# Editing a nanobody against a RelE/StbE family toxin

The target was a bacterial type II toxin-antitoxin system mRNA interferase toxin of the RelE/StbE family.

Target sequence: MEIIWGSSFKKAYKKITKADPQLKNKIIKCLGLFANDPFHSSLNTHKLSGKLKDLWAFSVDNDCRVVFNFLDDGNVIMVDIGKHDEVY

Starting nanobody, numbered sequentially rather than by an antibody scheme: QVKLEESGGGLVQAGRSLRLSCAASEHLSSLIYMGWFRQAPGKERESVAVIIKADDQISYADSVKGRFTISRDNAKKTLYLQMNSLKPEDTAVYYCAAIPIRDPSNLSWGQGTQVTVSS

Co-folded model of the target and the binder:
Amino acid sequence: MEIIWGSSFKKAYKKITKADPQLKNKIIKCLGLFANDPFHSSLNTHKLSGKLKDLWAFSVDNDCRVVFNFLDDGNVIMVDIGKHDEVY
Amino acid sequence: QVKLEESGGGLVQAGRSLRLSCAASEHLSSLIYMGWFRQAPGKERESVAVIIKADDQISYADSVKGRFTISRDNAKKTLYLQMNSLKPEDTAVYYCAAIPIRDPSNLSWGQGTQVTVSS
């Protein structure tokens, strides 16, 4: 399974890891687990609701979320990353 | 949308084997994700074994690796879980789950089948 980095995700990743450099290692670890199984229990992967109802999220830690979606080939695209309201 | 029905659960002694089946309402080639989850009493549901359409990737939870085998029969629209060397810790409700190509935001679930492993 390939993880495709969307343009919005790339920008958000650069911003959040600059502001919180220790988060980078956590994100890379979570992406490794995700590549093996998007529903690995430690990720708490779930559907979003409201304006994001067609997307998924997983947790990097208590405050940090990644927004993603499945593609029709079974690969995934990372859409956004952030803390609290930034992933809406 | 995708209807899933599990079968093959039951009471089994530790060290024995059991095979679960999951009948799907549509051809398995229309699924981008298909797999088995389990939920033990008082615990969160966890992924056990999955097939991801991308390169037919198969992955297992560490706790079942080497003991459990996921497989499929496209002609019968059926996903299988062969569970060998069962342990009491494997006691759970087992769920089949799938994500269809036509609605990739929707993980569909079966009703579950109970597996109880006695020591």

All structures and binding effects here were computed, not measured, so read them as predictions.

## Step 1: V50Y/I99M

For V50Y/I99M, the predicted binding verdict was strongly unfavorable. In the starting nanobody, V50 in CDR2 rested against target D37, and I99 in CDR3 against target F39 and F70. The variant could not be placed reliably, so crowding by tyrosine is only a guess. The start remained the parent, the best design so far.

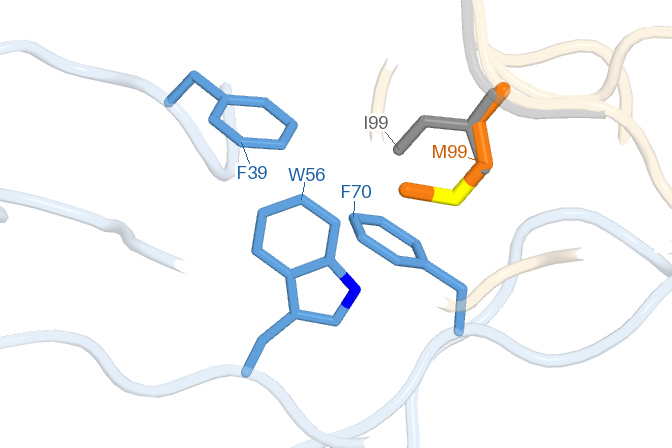
I99M laid onto the parent's pose near target F39, W56 and F70, with the old side chain gray, the new one orange and target residues blue. These views use one predicted model apiece and draw its polar contacts as dashes; only those that persist from model to model count as bonds in the text.

## Step 2: I52L/S105N

When I52L/S105N was introduced, predicted binding improved, and this became the parent. In CDR2, L52 kept target M1 and P38 but let go of G74, while binder A54 lost its backbone hydrogen bond to target D73. In CDR3, N105 retained serine's backbone bond to target K47 and added a hydrogen bond to the backbone of target D54. The amide's longer reach may have helped, though neither edit was tested alone here.

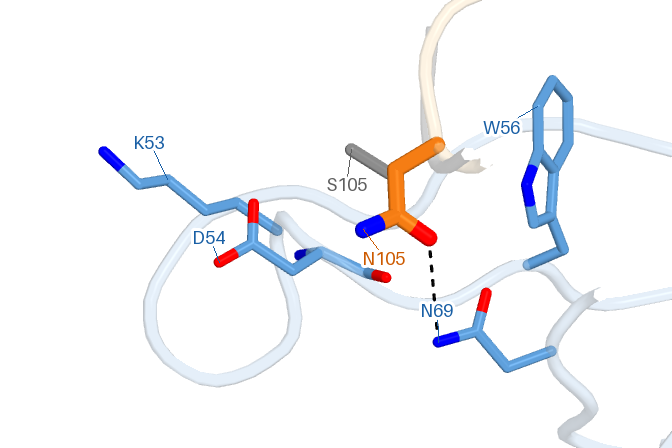
S105N beside target K53, D54, W56 and N69.

## Step 3: A54L

The predicted effect of A54L was much weaker binding. The parent's CDR2 alanine touched target M1, whereas the leucine variant had no dependable binding pose. There was probably too little room for a large branched side chain.

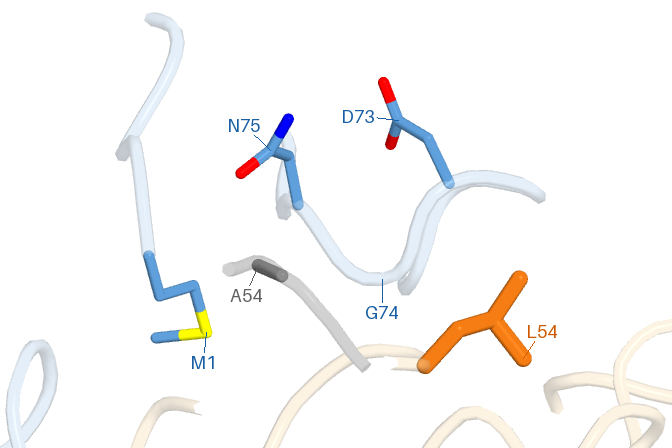
A54L laid onto the parent's pose near target M1, D73, G74 and N75.

## Step 4: V50I/L107S

Looking at V50I/L107S, the computed verdict was strongly unfavorable. Binder V50 had contacted target D37, and L107 in CDR3 had leaned on target F39 and W56. No trustworthy pose emerged. Serine would cover those rings poorly, but the larger isoleucine could share the blame.

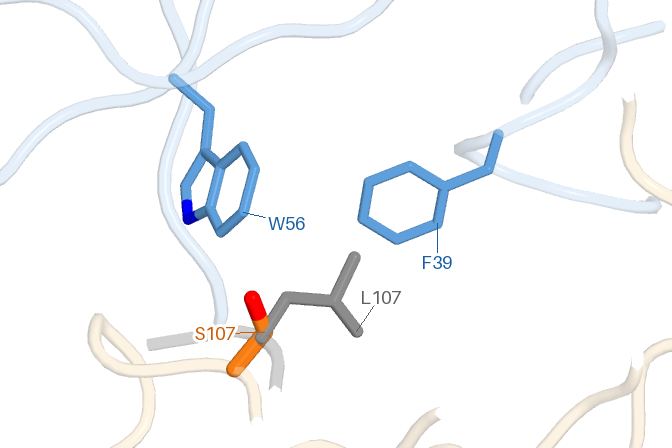
L107S laid onto the parent's pose beside target F39 and W56.

## Step 5: P104R

With P104R in the parent, predicted binding improved greatly, and the edit was carried forward. The CDR3 proline had only grazed target W56 and F70. Arginine formed a salt bridge with target D72, lay against F70 and hydrogen-bonded to its backbone, while its own backbone bonded to target W56.

Arginine's long hydrocarbon stem and charged tip plausibly suited an aromatic ring next to an acid. That apparently outweighed the loss of binder N105's hydrogen bonds to target K47 and D54.

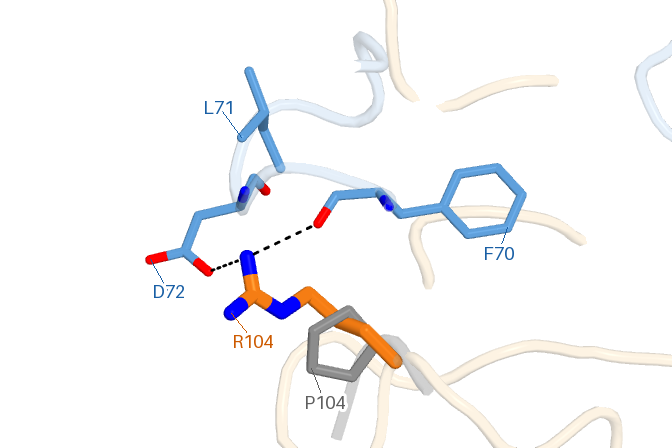
P104R beside target F70, L71 and D72.

## Step 6: L52F/L107A

L52F/L107A was expected to make binding much weaker. In the parent, L52 sat against target M1 and P38, and L107 against target F39. The variant's placement was too uncertain to interpret. Phenylalanine might have overfilled one site, or alanine underfilled the other.

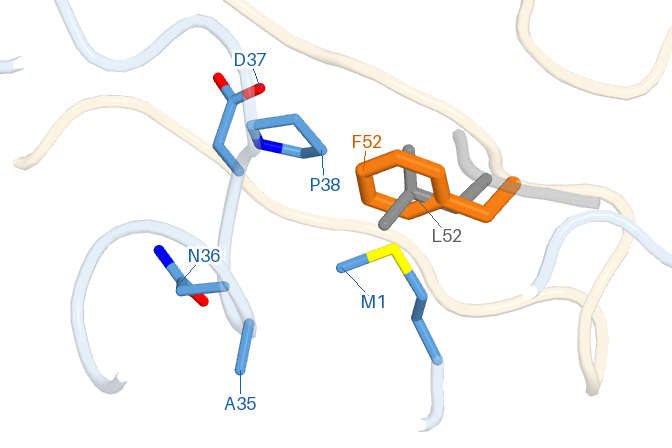
L52F near target M1, N36, D37 and P38.

## Step 7: V50L/N106Y

The modelled verdict on V50L/N106Y was strongly unfavorable. Binder L50 still met target D37. In CDR3, N106 had brushed target K47 and W56, and tyrosine brushed only W56. Binder S59 and N105 even gained hydrogen bonds, so the contacts did not explain the drop.

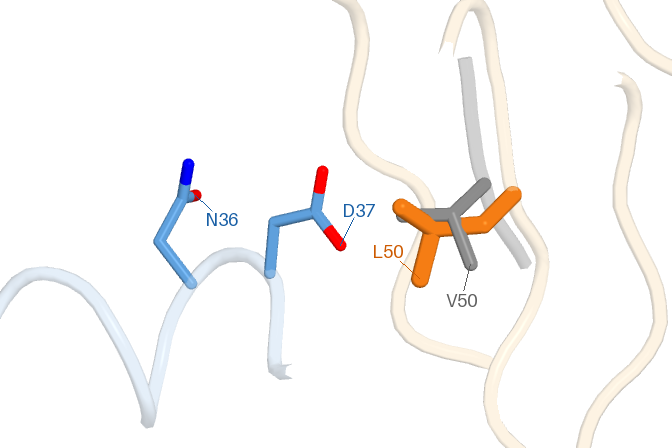
V50L beside target N36 and D37.

## Step 8: L31F/D55K

Introducing L31F/D55K improved predicted binding, and both edits joined the parent. Neither position 31 in CDR1 nor 55 in CDR2 touched the target consistently, before or after. Swapping an acid for a base may have suited this acidic target surface, but no direct contact accounted for the gain.

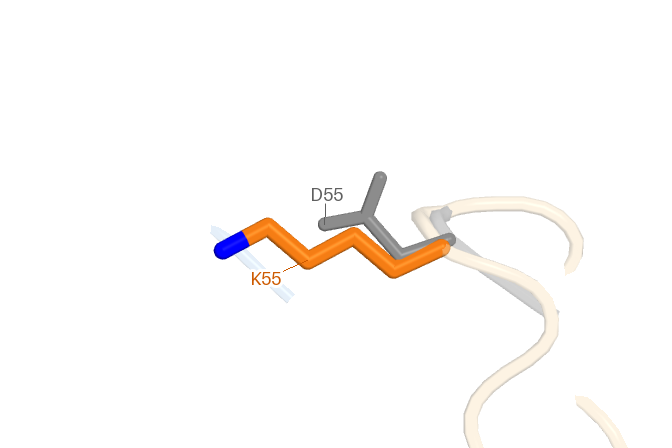
D55K, with no target residue close enough to be drawn.

## Step 9: Q57Y/I99R

The expected effect of Q57Y/I99R was much weaker binding. Q57 in CDR2 had hydrogen-bonded to the backbone of target M1 and A35, while binder I99 lay against target F39 and F70. The variant found no convincing pose. Losing the amide or pushing a charge into that hydrophobic patch could each have been costly.

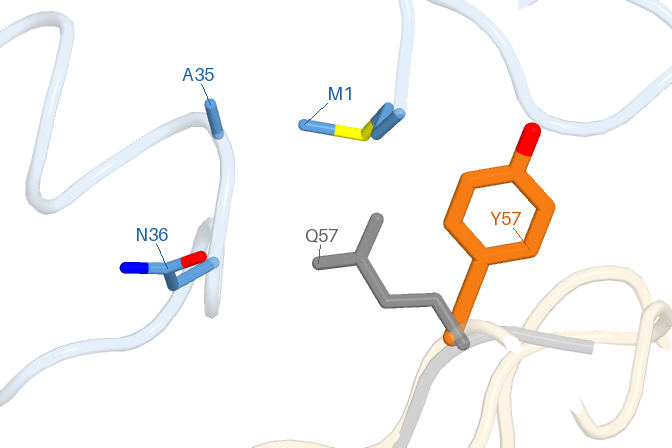
Q57Y laid onto the parent's pose near target M1, A35 and N36.

## Step 10: V50I/I101L

For V50I/I101L, the predicted verdict was unfavorable. Binder position 50 kept target D37, and position 101 in CDR3 kept target D72. However, binder A54 left target M1, and binder R104 stopped packing against D72. These conservative swaps may have displaced their neighbors, a cost not offset by a new salt bridge from binder K55 to target E2.

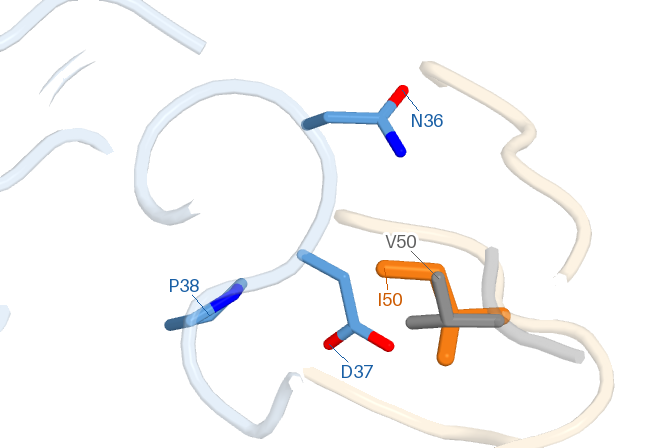
V50I beside target N36, D37 and P38.

## Step 11: S59P/N105S

When S59P/N105S went into the parent, predicted binding weakened. In CDR2, proline touched target N36 and D37 but lost serine's hydrogen bond to the N36 backbone, and nearby binder Q57 lost its bonds to target M1 and A35. Binder N105 had regained its bonds to target K47 and D54 in this parent, while serine merely rested on D54. Lost hydrogen bonding at either site could explain the decline.

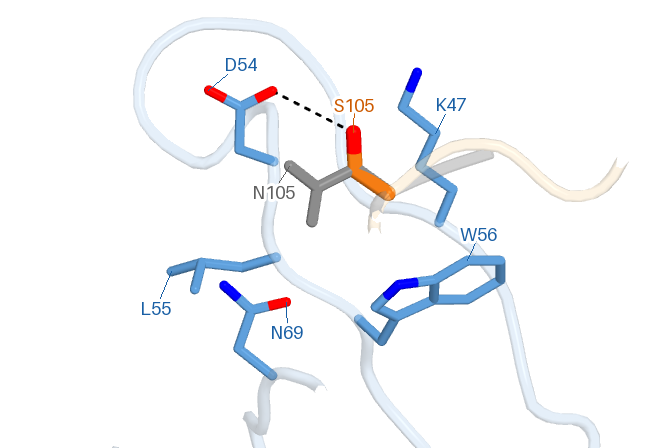
N105S near target K47, D54, W56 and N69.

## Step 12: I32L/S59L

I32L/S59L was predicted to make binding much weaker. In CDR1, L32 kept target F70 but traded G74 for D72. Binder L59 stayed on target N36 without serine's hydrogen bond, and binder V50, L52 and Q57 lost contacts with target D37, P38 and A35, respectively. This suggested a general loosening along CDR2.

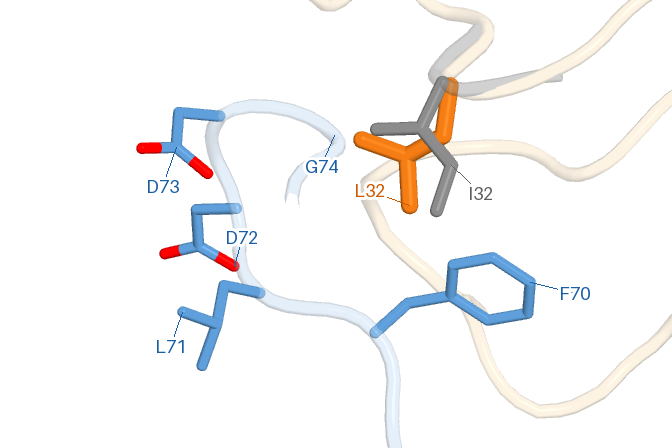
I32L near target F70, D72 and G74.

## Step 13: A54S

Looking at A54S, the computed verdict was neutral, and the parent kept alanine. Serine held on to target M1, gave up G74 and hydrogen-bonded to target N75. The exchange seemed about even. Together with A54L, it suggested that small size mattered more than polarity here.

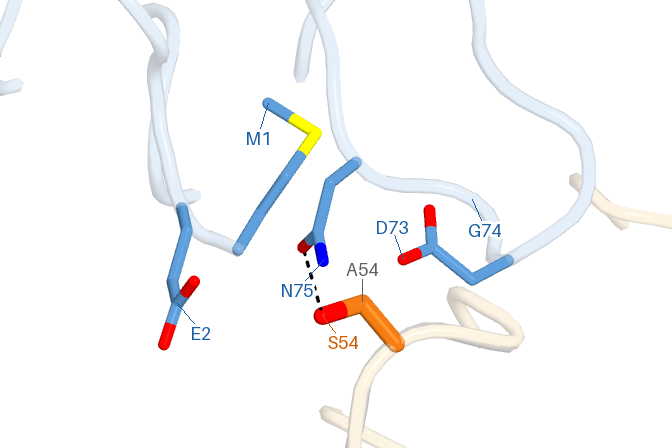
A54S near target M1, G74 and N75.

## Step 14: I32P

With I32P introduced, predicted binding weakened sharply. Isoleucine had packed against target F70 and G74, whereas proline only skimmed target L71 and G74. Binder R104 also lost its packing against target D72. Proline probably lacked the reach for the aromatic ring and may have reshaped CDR1.

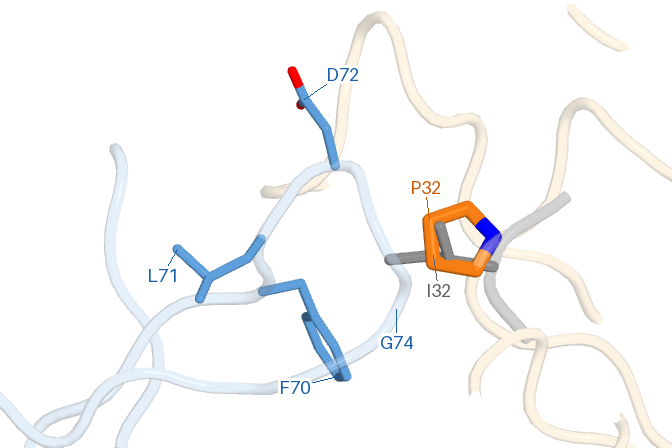
I32P beside target F70, L71, D72 and G74.

## Step 15: I32W/N105W

The modelled effect of I32W/N105W was much weaker binding. Binder W32 kept target F70 and G74 and added M1. Binder W105 added target N69 but lost the hydrogen bond to the target D54 backbone. Touching more surface did not help, perhaps because of that lost bond or the strain of fitting bulky rings.

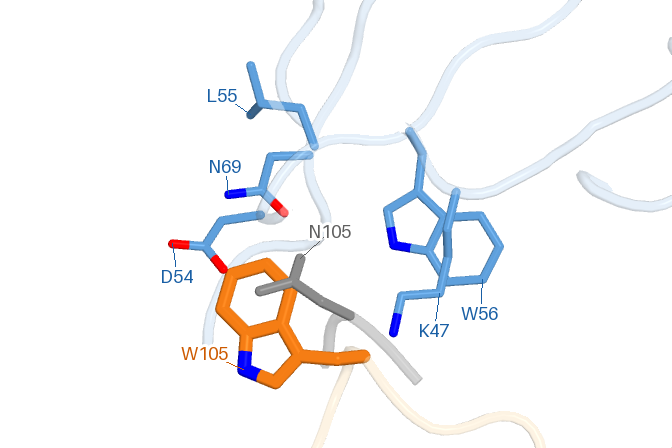
N105W near target K47, D54, W56 and N69.

## Step 16: I99F/I101V

The predicted verdict on I99F/I101V was unfavorable. Binder F99 kept target F70 but switched from F39 to W56, while binder V101 still reached target D72. Binder R104 and N105 lost packing against target L71 and D54, respectively. A shifted CDR3 may have cost more than new polar contacts elsewhere returned.

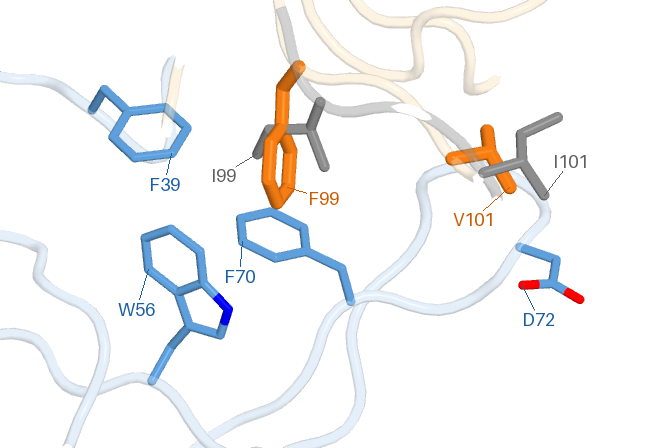
I99F/I101V beside target F39, W56, F70 and D72.

## Step 17: A54S/L107Y

When A54S/L107Y was introduced, predicted binding weakened greatly. Binder S54 kept alanine's contacts and again bonded to target N75, while position 107 moved from target F39 to W56. Because A54S alone had been neutral in this parent, L107Y was the likely cause, plausibly by leaving F39 less covered.

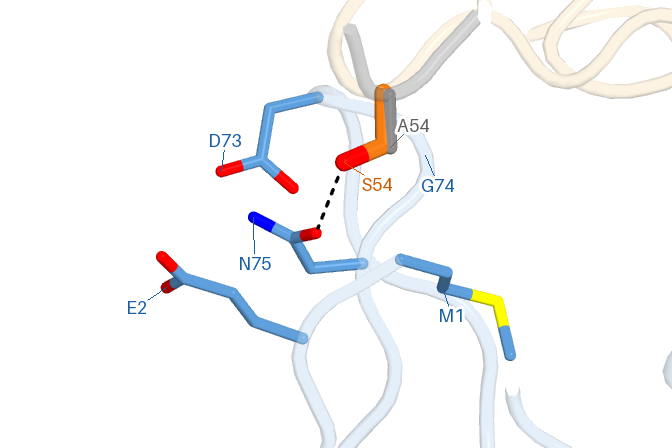
A54S near target M1, E2, G74 and N75.

## What the predictions favored

The best design carried L31F/I52L/D55K/P104R/S105N. It had a confidently modelled interface and was predicted to bind far better than the start.

Final sequence: QVKLEESGGGLVQAGRSLRLSCAASEHLSSFIYMGWFRQAPGKERESVAVILKAKDQISYADSVKGRFTISRDNAKKTLYLQMNSLKPEDTAVYYCAAIPIRDRNNLSWGQGTQVTVSS

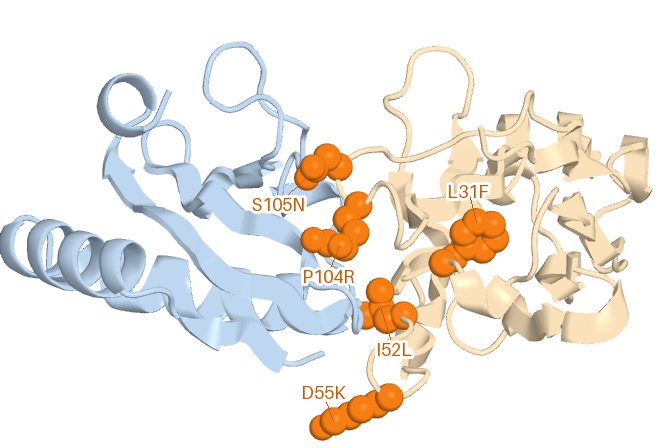
The final complex, with the target pale blue, the binder pale orange and side chains that differ from the start as orange spheres.

The predictions favored medium-sized aliphatic side chains against the target's aromatic patch: binder I32 on F70, L107 on F39, and I99 on both. Binder Y33 and F37 also met target F39 but were never varied. The clearest single gain came from arginine at binder position 104, spanning target F70 and D72, with binder I101 also against D72.

Around that patch, the favored design hydrogen-bonded to the target backbone through binder Q57, S59 and N105. It kept valine at binder position 50, leucine at 52 and a small residue at 54.

The predictions argued most directly against leucine at binder position 54, proline at 32 and tyrosine at 107. Designs that enlarged binder V50, replaced S59 or I99, or shrank L107 also lost ground, though always alongside another edit, so those warnings are less certain.